The target is a KTSC domain-containing protein from Pseudomonadota.

Target sequence: MAYVQSSALEQVSYDEREHVLRAKFRESGRTYAYHHVPQELYDGLILADSLGAYFNAHIRDHFEYEEVAN

Starting binder sequence: SEKELKEAQNRLLTRAVQILKNIVKELSGVPESEFVRRVRNEVREVAKEDPEVARALRKLSDKEIRDIRKNPKLIPPILRGIIKEMAQ

Computed backbone of the complex, before any changes:
């Protein structure tokens, strides 16, 4: 069986003041900053059974983003 | 640095939320009168492998534990507040 080693997210963080979610992706090692992400979506993400599935469903294609340094 | 501290707080928050969510799930069948006691027992077990999370979870009040049972969506905001206070 191929492991889903590519659980999409290696690390997440959230800036409460700026409403920016930073996501580091396991496969690429790259970090993206997602803008205008409401606090409740970050709370839902860290409460989810699968962080990657939650991110893909509610965040990935719903907010402006750019690559940032890590 | 401030960036490193914020990242550490976010990692702690994520771990703590996941651990508490799982405790609440495992204890879903426990009578209401025993729930708080049973959660506190599980937190003592957490301390053996993740003392930092256990320290945060010990700061939950009995009322917060009962509220979380009724509405697990309260877990992130409650733990966020606790972790921020711990960092003062």
């Amino acid at each position: 069986m191929a492991y889903v080693q590519s659980s999409a997210l290696e690390q997440v963080s959230y800036d409460e003041r700026e409403h920016v979610l930073r996501a580091k992706f396991r496969e690429s090692g790259r970090t993206y900053a997602y803008h205008h992400v409401p606090q409740e979506l970050y709370d839902g993400l860290i409460l989810a059974d699968s962080l990657g599935a939650y991110f893909n469903a509610h965040i990935r294609d719903h907010f402006e983003y750019e690559e940032v340094a890590n | 640095s401030e960036k490193e501290l914020k990242e550490a707080q976010n990692r702690l928050l994520t771990r703590a939320v996941q651990i508490l969510k799982n405790i609440v799930k495992e204890l879903s069948g426990v009578p209401e009168s025993e729930f708080v006691r049973r959660v506190r027992n599980e937190v003592r077990e957490v301390a053996k492998e993740d003392p930092e999370v256990a320290r945060a979870l010990r700061k939950l009040s009995d009322k917060e534990i009962r509220d979380i049972r009724k509405n697990p969506k309260l877990i992130p905001p409650i733990l966020r507040g606790i972790i921020k206070e711990m960092a003062q």

Every structure and outcome here is a computer prediction, not a laboratory measurement.

Q: Could tryptophan in place of Lys73 give the starting binder, our reference for now, a tighter hold on the target?

A: No, the predicted hold is looser. Lys73, in the binder's fifth helix, only grazes the target's Leu47, and the large indole ring does no more. The contacts leave the decline unexplained.

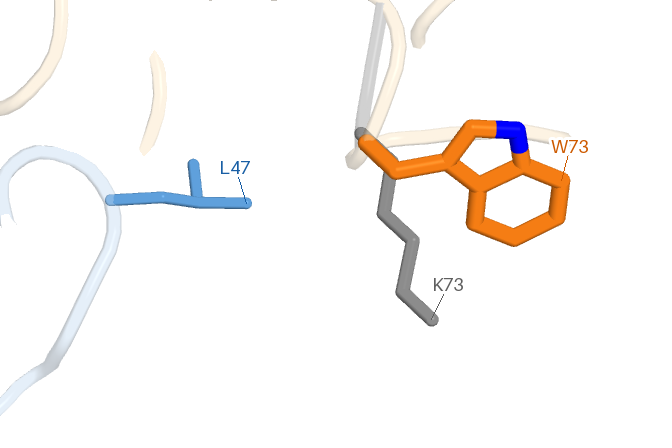
Tryptophan in place of Lys73 near the target's Leu47, with the old side chain gray, the new one orange and target residues blue. Each close-up shows one of several predicted models, with close polar atoms joined by dashes; the discussion ignores those that don't recur across predictions.

Q: Does lysine in place of Pro76 do anything to binding?

A: Yes, it greatly weakens predicted binding. Pro76, also in the fifth helix, rests against Asp43, Ile46 and Leu47 on a target helix, whereas the mutant has no reliable bound pose. A long, charged chain probably fits this largely greasy spot poorly, even with an aspartate nearby.

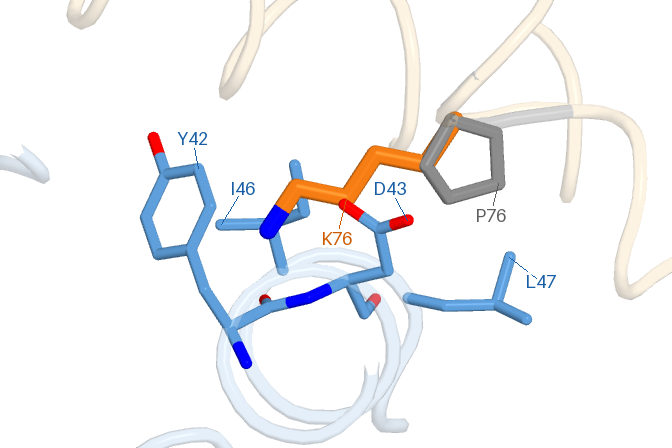
Lysine in place of Pro76, overlaid on the reference pose, with the target's Tyr42, Asp43, Ile46 and Leu47.

Q: If the reference acquires tyrosine in place of Pro77, which way does binding move?

A: Sharply downward, the prediction says. Pro77 just brushes the target's Asp43. Tyrosine makes no lasting contact, and the binder's Lys21 loses its hydrogen bond to the backbone of target Ala48. Proline may matter here mainly by shaping the fifth helix.

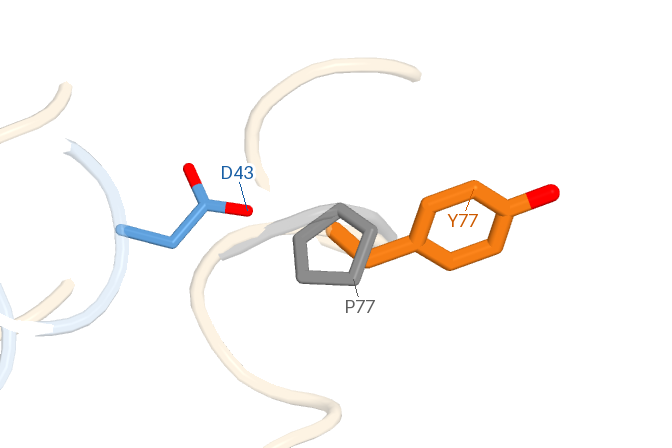
Tyrosine in place of Pro77, with the target's Asp43.

Q: Would alanine in place of Lys25 make this binder worse or better?

A: Worse, as modelled. Lys25, in the first helix, forms a salt bridge with Asp49 on a target loop, which short, uncharged alanine cannot do. The binder's Lys21 also loses its hydrogen bonds to the backbone of target Leu47 and Ala48, suggesting that the bridge steadies this whole stretch.

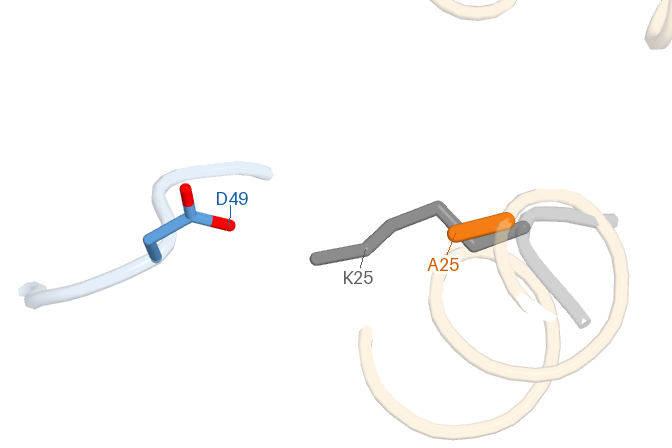
Alanine in place of Lys25, with the target's Asp49.

Q: Would phenylalanine in place of Pro76 be worth keeping?

A: No, computed binding falls steeply. Proline's snug fit against the target's Asp43, Ile46 and Leu47 gives way to an uncertain pose. Being hydrophobic is apparently not enough, and the aromatic ring may simply be too large.

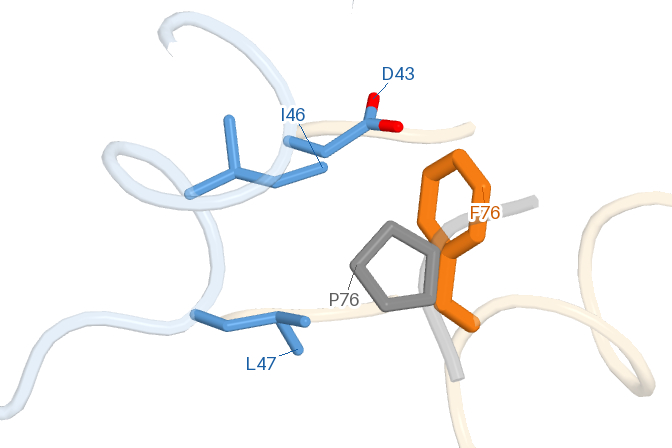
Phenylalanine in place of Pro76, with the target's Asp43, Ile46 and Leu47.

Q: Could glutamate in place of Pro76 boost affinity for the target?

A: No, predicted affinity drops a long way, and the mutant cannot be placed on the target with confidence. A carboxylate where proline sat would face the target's negative Asp43 and nonpolar Ile46 and Leu47, all plausibly unwelcoming neighbors.

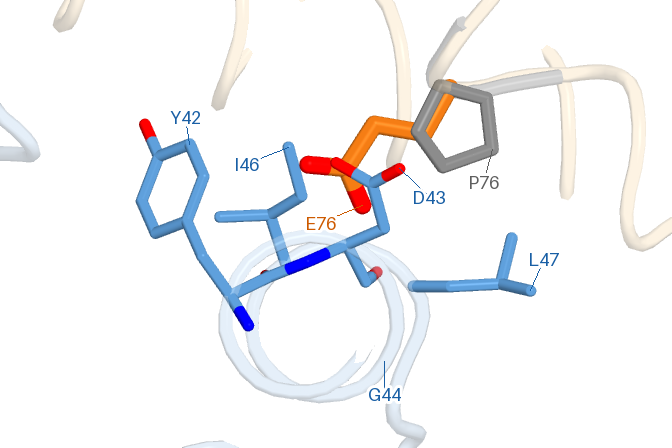
Glutamate in place of Pro76, overlaid on the reference pose, with the target's Tyr42, Asp43, Gly44, Ile46 and Leu47.

Q: Could leucine in place of Gln18 tighten the binder's hold?

A: No, the modelled hold is much looser. From the first helix, Gln18 hydrogen bonds to the backbone of the target's Ile46 and Ala48. Leucine's side chain cannot do so and finds no stable contact. The binder's Thr14 also comes away from target Ile46, and its Lys21 and Lys25 both lose their salt bridges to target Asp49. The glutamine seems to hold the helix in register.

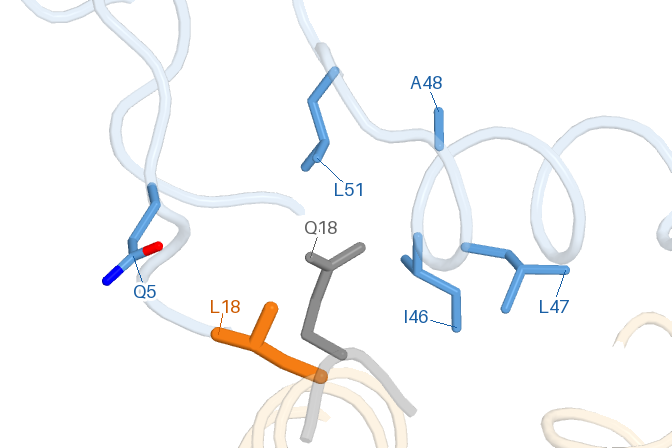
Leucine in place of Gln18, with the target's Gln5, Ile46, Leu47, Ala48 and Leu51.

Q: Does leucine in place of Asn10 affect binding at all?

A: Yes, it weakens it in the prediction. Asn10, in the first helix, lies against Ser13 on a target strand and hydrogen bonds to the target's Tyr14 backbone and to its Tyr42. Leucine keeps only the Ser13 contact. The binder's Arg11 gains a contact with target Ala2, while its Thr14 leaves target Ile46. This site probably needs a polar group.

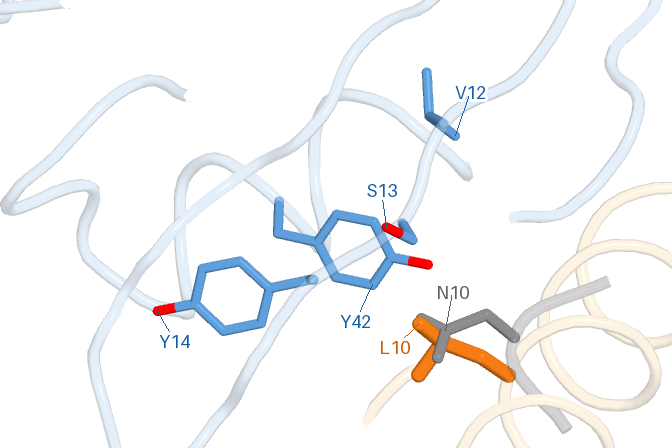
Leucine in place of Asn10, with the target's Val12, Ser13, Tyr14 and Tyr42.

Q: Suppose the reference takes arginine in place of Lys3. Where does binding go?

A: Upward, according to the prediction. Lys3, near the start of the first helix, has no consistent partner, while arginine comes close to the target's Arg22. Like charges ordinarily repel, and although arginines can stack their flat ends, the contacts do not explain the gain. This mutant becomes the reference.

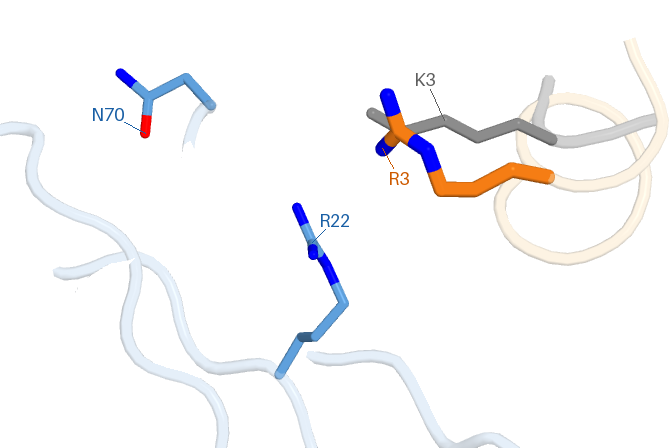
Arginine in place of Lys3, with the target's Arg22 and Asn70.

Q: Would valine in place of Pro76 leave the binder worse off or better?

A: Worse in predicted binding, though without the collapse seen with lysine, phenylalanine or glutamate. Valine preserves proline's contacts with the target's Asp43, Ile46 and Leu47, but the binder's Lys21 loses its bond to the backbone of target Ala48. Small and nonpolar seems to be the basic requirement, with proline's rigid ring adding something more.

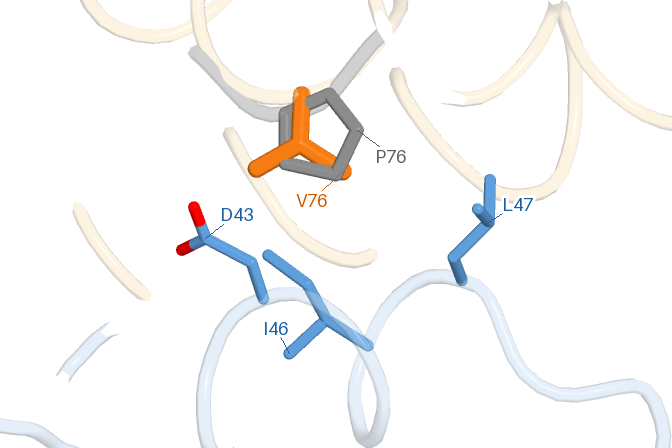
Valine in place of Pro76, with the target's Asp43, Ile46 and Leu47.

Q: If serine in place of Arg80 were adopted, would it earn its keep?

A: No, expected binding declines drastically. Arg80 reaches from the fifth helix to form salt bridges with the target's Glu16 and Asp43 and to lean on its Gln39. With serine, no dependable pose emerges, presumably because it has neither the length nor the charge for this acidic patch.

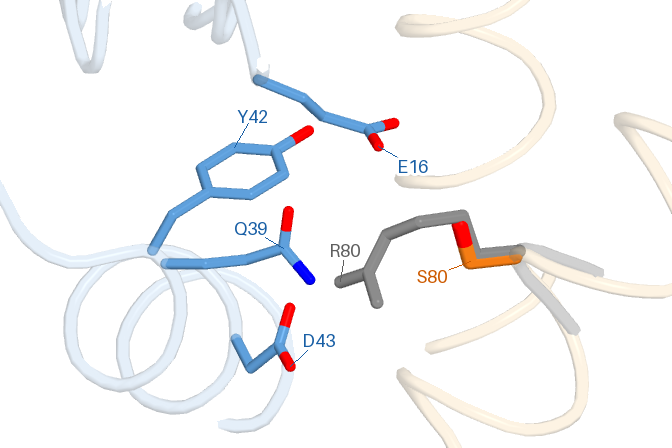
Serine in place of Arg80, overlaid on the reference pose, with the target's Glu16, Gln39, Tyr42 and Asp43.

Q: Could asparagine in place of Val17 raise affinity?

A: No, it is predicted to lower it severely, leaving the bound pose in doubt. Val17, in the first helix, nestles against the target's Ile46 and Leu47. Asparagine is similar in size, but its amide would likely give up water there without finding hydrogen bond partners.

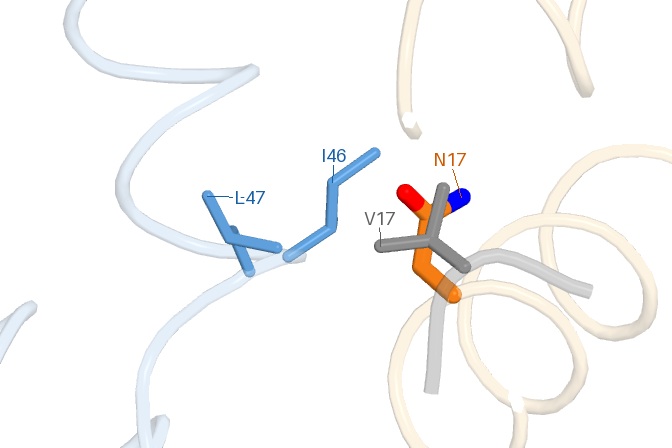
Asparagine in place of Val17, with the target's Ile46 and Leu47.

Q: Could aspartate in place of Pro76 give a firmer grip?

A: No, the computed grip is far weaker, with no trustworthy pose. Like glutamate, aspartate would bring negative charge to where proline meets the target's Asp43, Ile46 and Leu47. Shortening the acid evidently does not relieve the mismatch.

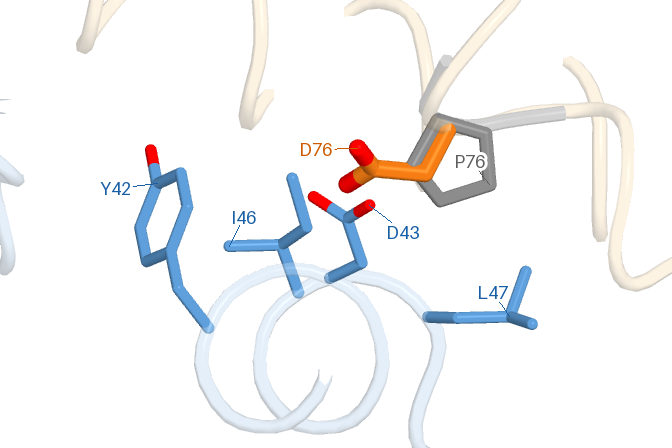
Aspartate in place of Pro76, overlaid on the reference pose, with the target's Tyr42, Asp43, Ile46 and Leu47.

Q: Does aspartate in place of Asn10 make any difference to binding?

A: Yes, it greatly strengthens predicted binding. Aspartate retains asparagine's contact with target Ser13 and its bond to the target's Tyr14 backbone, and trades the hydrogen bond to Tyr42 for one to Ser13. The binder's Lys6 now bonds to that Tyr14 backbone too, and its Arg3 settles against target Arg22 and bonds to the backbone of target Asn70. The binder's Lys84 gives up a salt bridge with target Glu16.

A carboxylate is a strong hydrogen bond acceptor, and it may seat this end of the helix more firmly on the strand, which also fits leucine's poor showing. This mutant, carrying Arg3 and Asp10, becomes the reference.

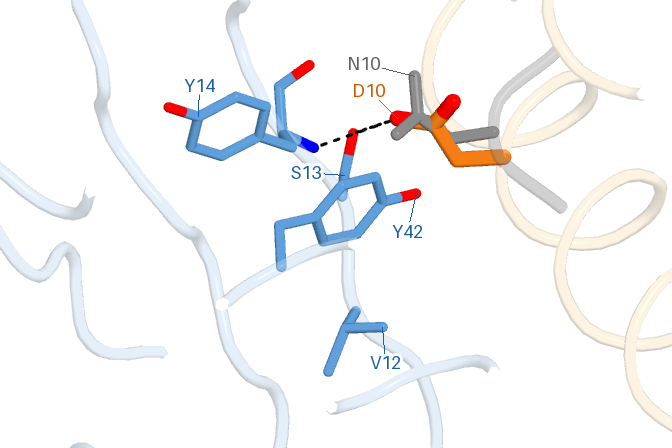
Aspartate in place of Asn10, with the target's Val12, Ser13, Tyr14 and Tyr42.

Q: If the reference acquires methionine in place of Lys73, which way does binding move?

A: Probably nowhere; the prediction stays about flat. Methionine lies against the target's Leu47, which lysine only skims, and the binder's Lys21 gains a bond to that residue's backbone. Taken with tryptophan, this suggests that a greasier side chain buys little here. The reference keeps Lys73.

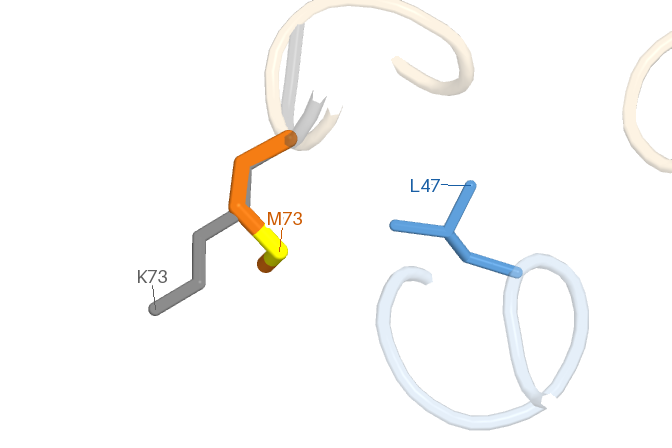
Methionine in place of Lys73, with the target's Leu47.

Q: Would proline in place of Leu13 make the binder worse or better?

A: Far worse, as modelled. Leu13 presses on the target's Tyr42 and Ile46, which proline scarcely reaches, and the binder's Arg3 loses its contacts with target Arg22 and Asn70. New contacts appear: binder Arg11 meets target Ser13, and binder Lys6 pairs with target Asp15, but that acid is also close to the binder's like-charged Asp10. Proline lacks a backbone NH and probably distorts the first helix.

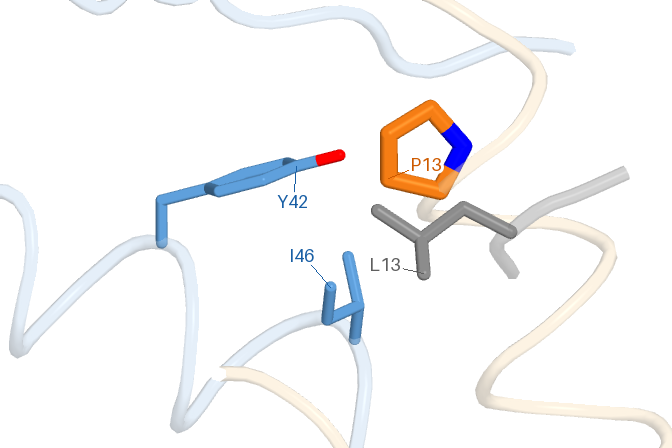
Proline in place of Leu13, with the target's Tyr42 and Ile46.

Q: Would valine in place of Ile75 be worth adopting?

A: Not especially; predicted binding barely changes. Ile75, in the fifth helix, rests on the target's Leu47. Valine, one carbon smaller, only brushes it, while the binder's Lys21 gains a bond to that residue's backbone. The position appears to tolerate a small trim, and the reference keeps Ile75.

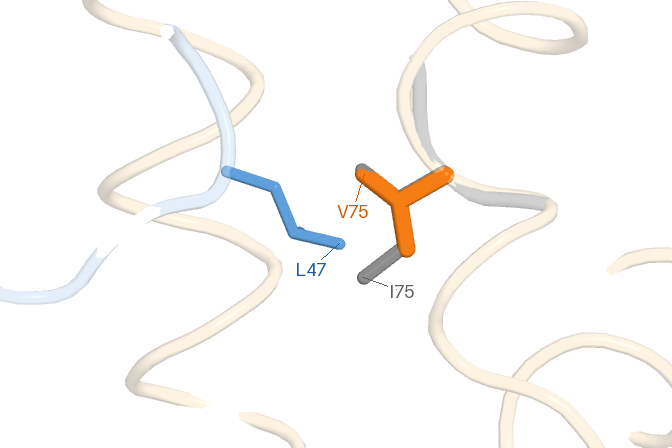
Valine in place of Ile75, with the target's Leu47.

The best design overall carries arginine in place of Lys3 and aspartate in place of Asn10. It has a confidently modelled interface and is predicted to bind far better than the starting binder.

Final binder sequence: SERELKEAQDRLLTRAVQILKNIVKELSGVPESEFVRRVRNEVREVAKEDPEVARALRKLSDKEIRDIRKNPKLIPPILRGIIKEMAQ

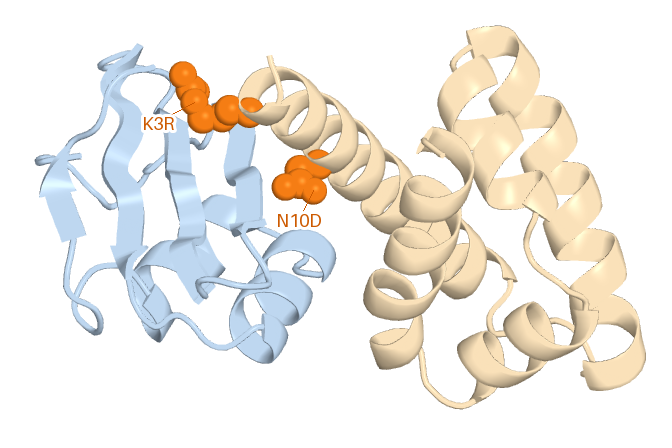
The final complex, with the target pale blue, the binder pale orange and the side chains that differ from the start as orange spheres.

The predictions favor a close nonpolar fit around the target's Ile46 and Leu47, supplied chiefly by the binder's Leu13, Val17 and Pro76. Around that core, they favor binder Gln18 for hydrogen bonds to the target's backbone, and long, positive side chains at binder positions 21, 25 and 80, facing the target's Asp49 and Asp43. Toward the target's strands, they favor a hydrogen bond acceptor at binder position 10, best of all aspartate, and arginine at position 3.

They disfavor charge or bulk at binder position 76, tyrosine in place of Pro77, proline at 13, a polar residue at 17, leucine at 10 or 18, and short, neutral residues at 25 or 80. Binder positions 73 and 75 allow modest changes with no predicted gain, but tryptophan at 73 is best avoided.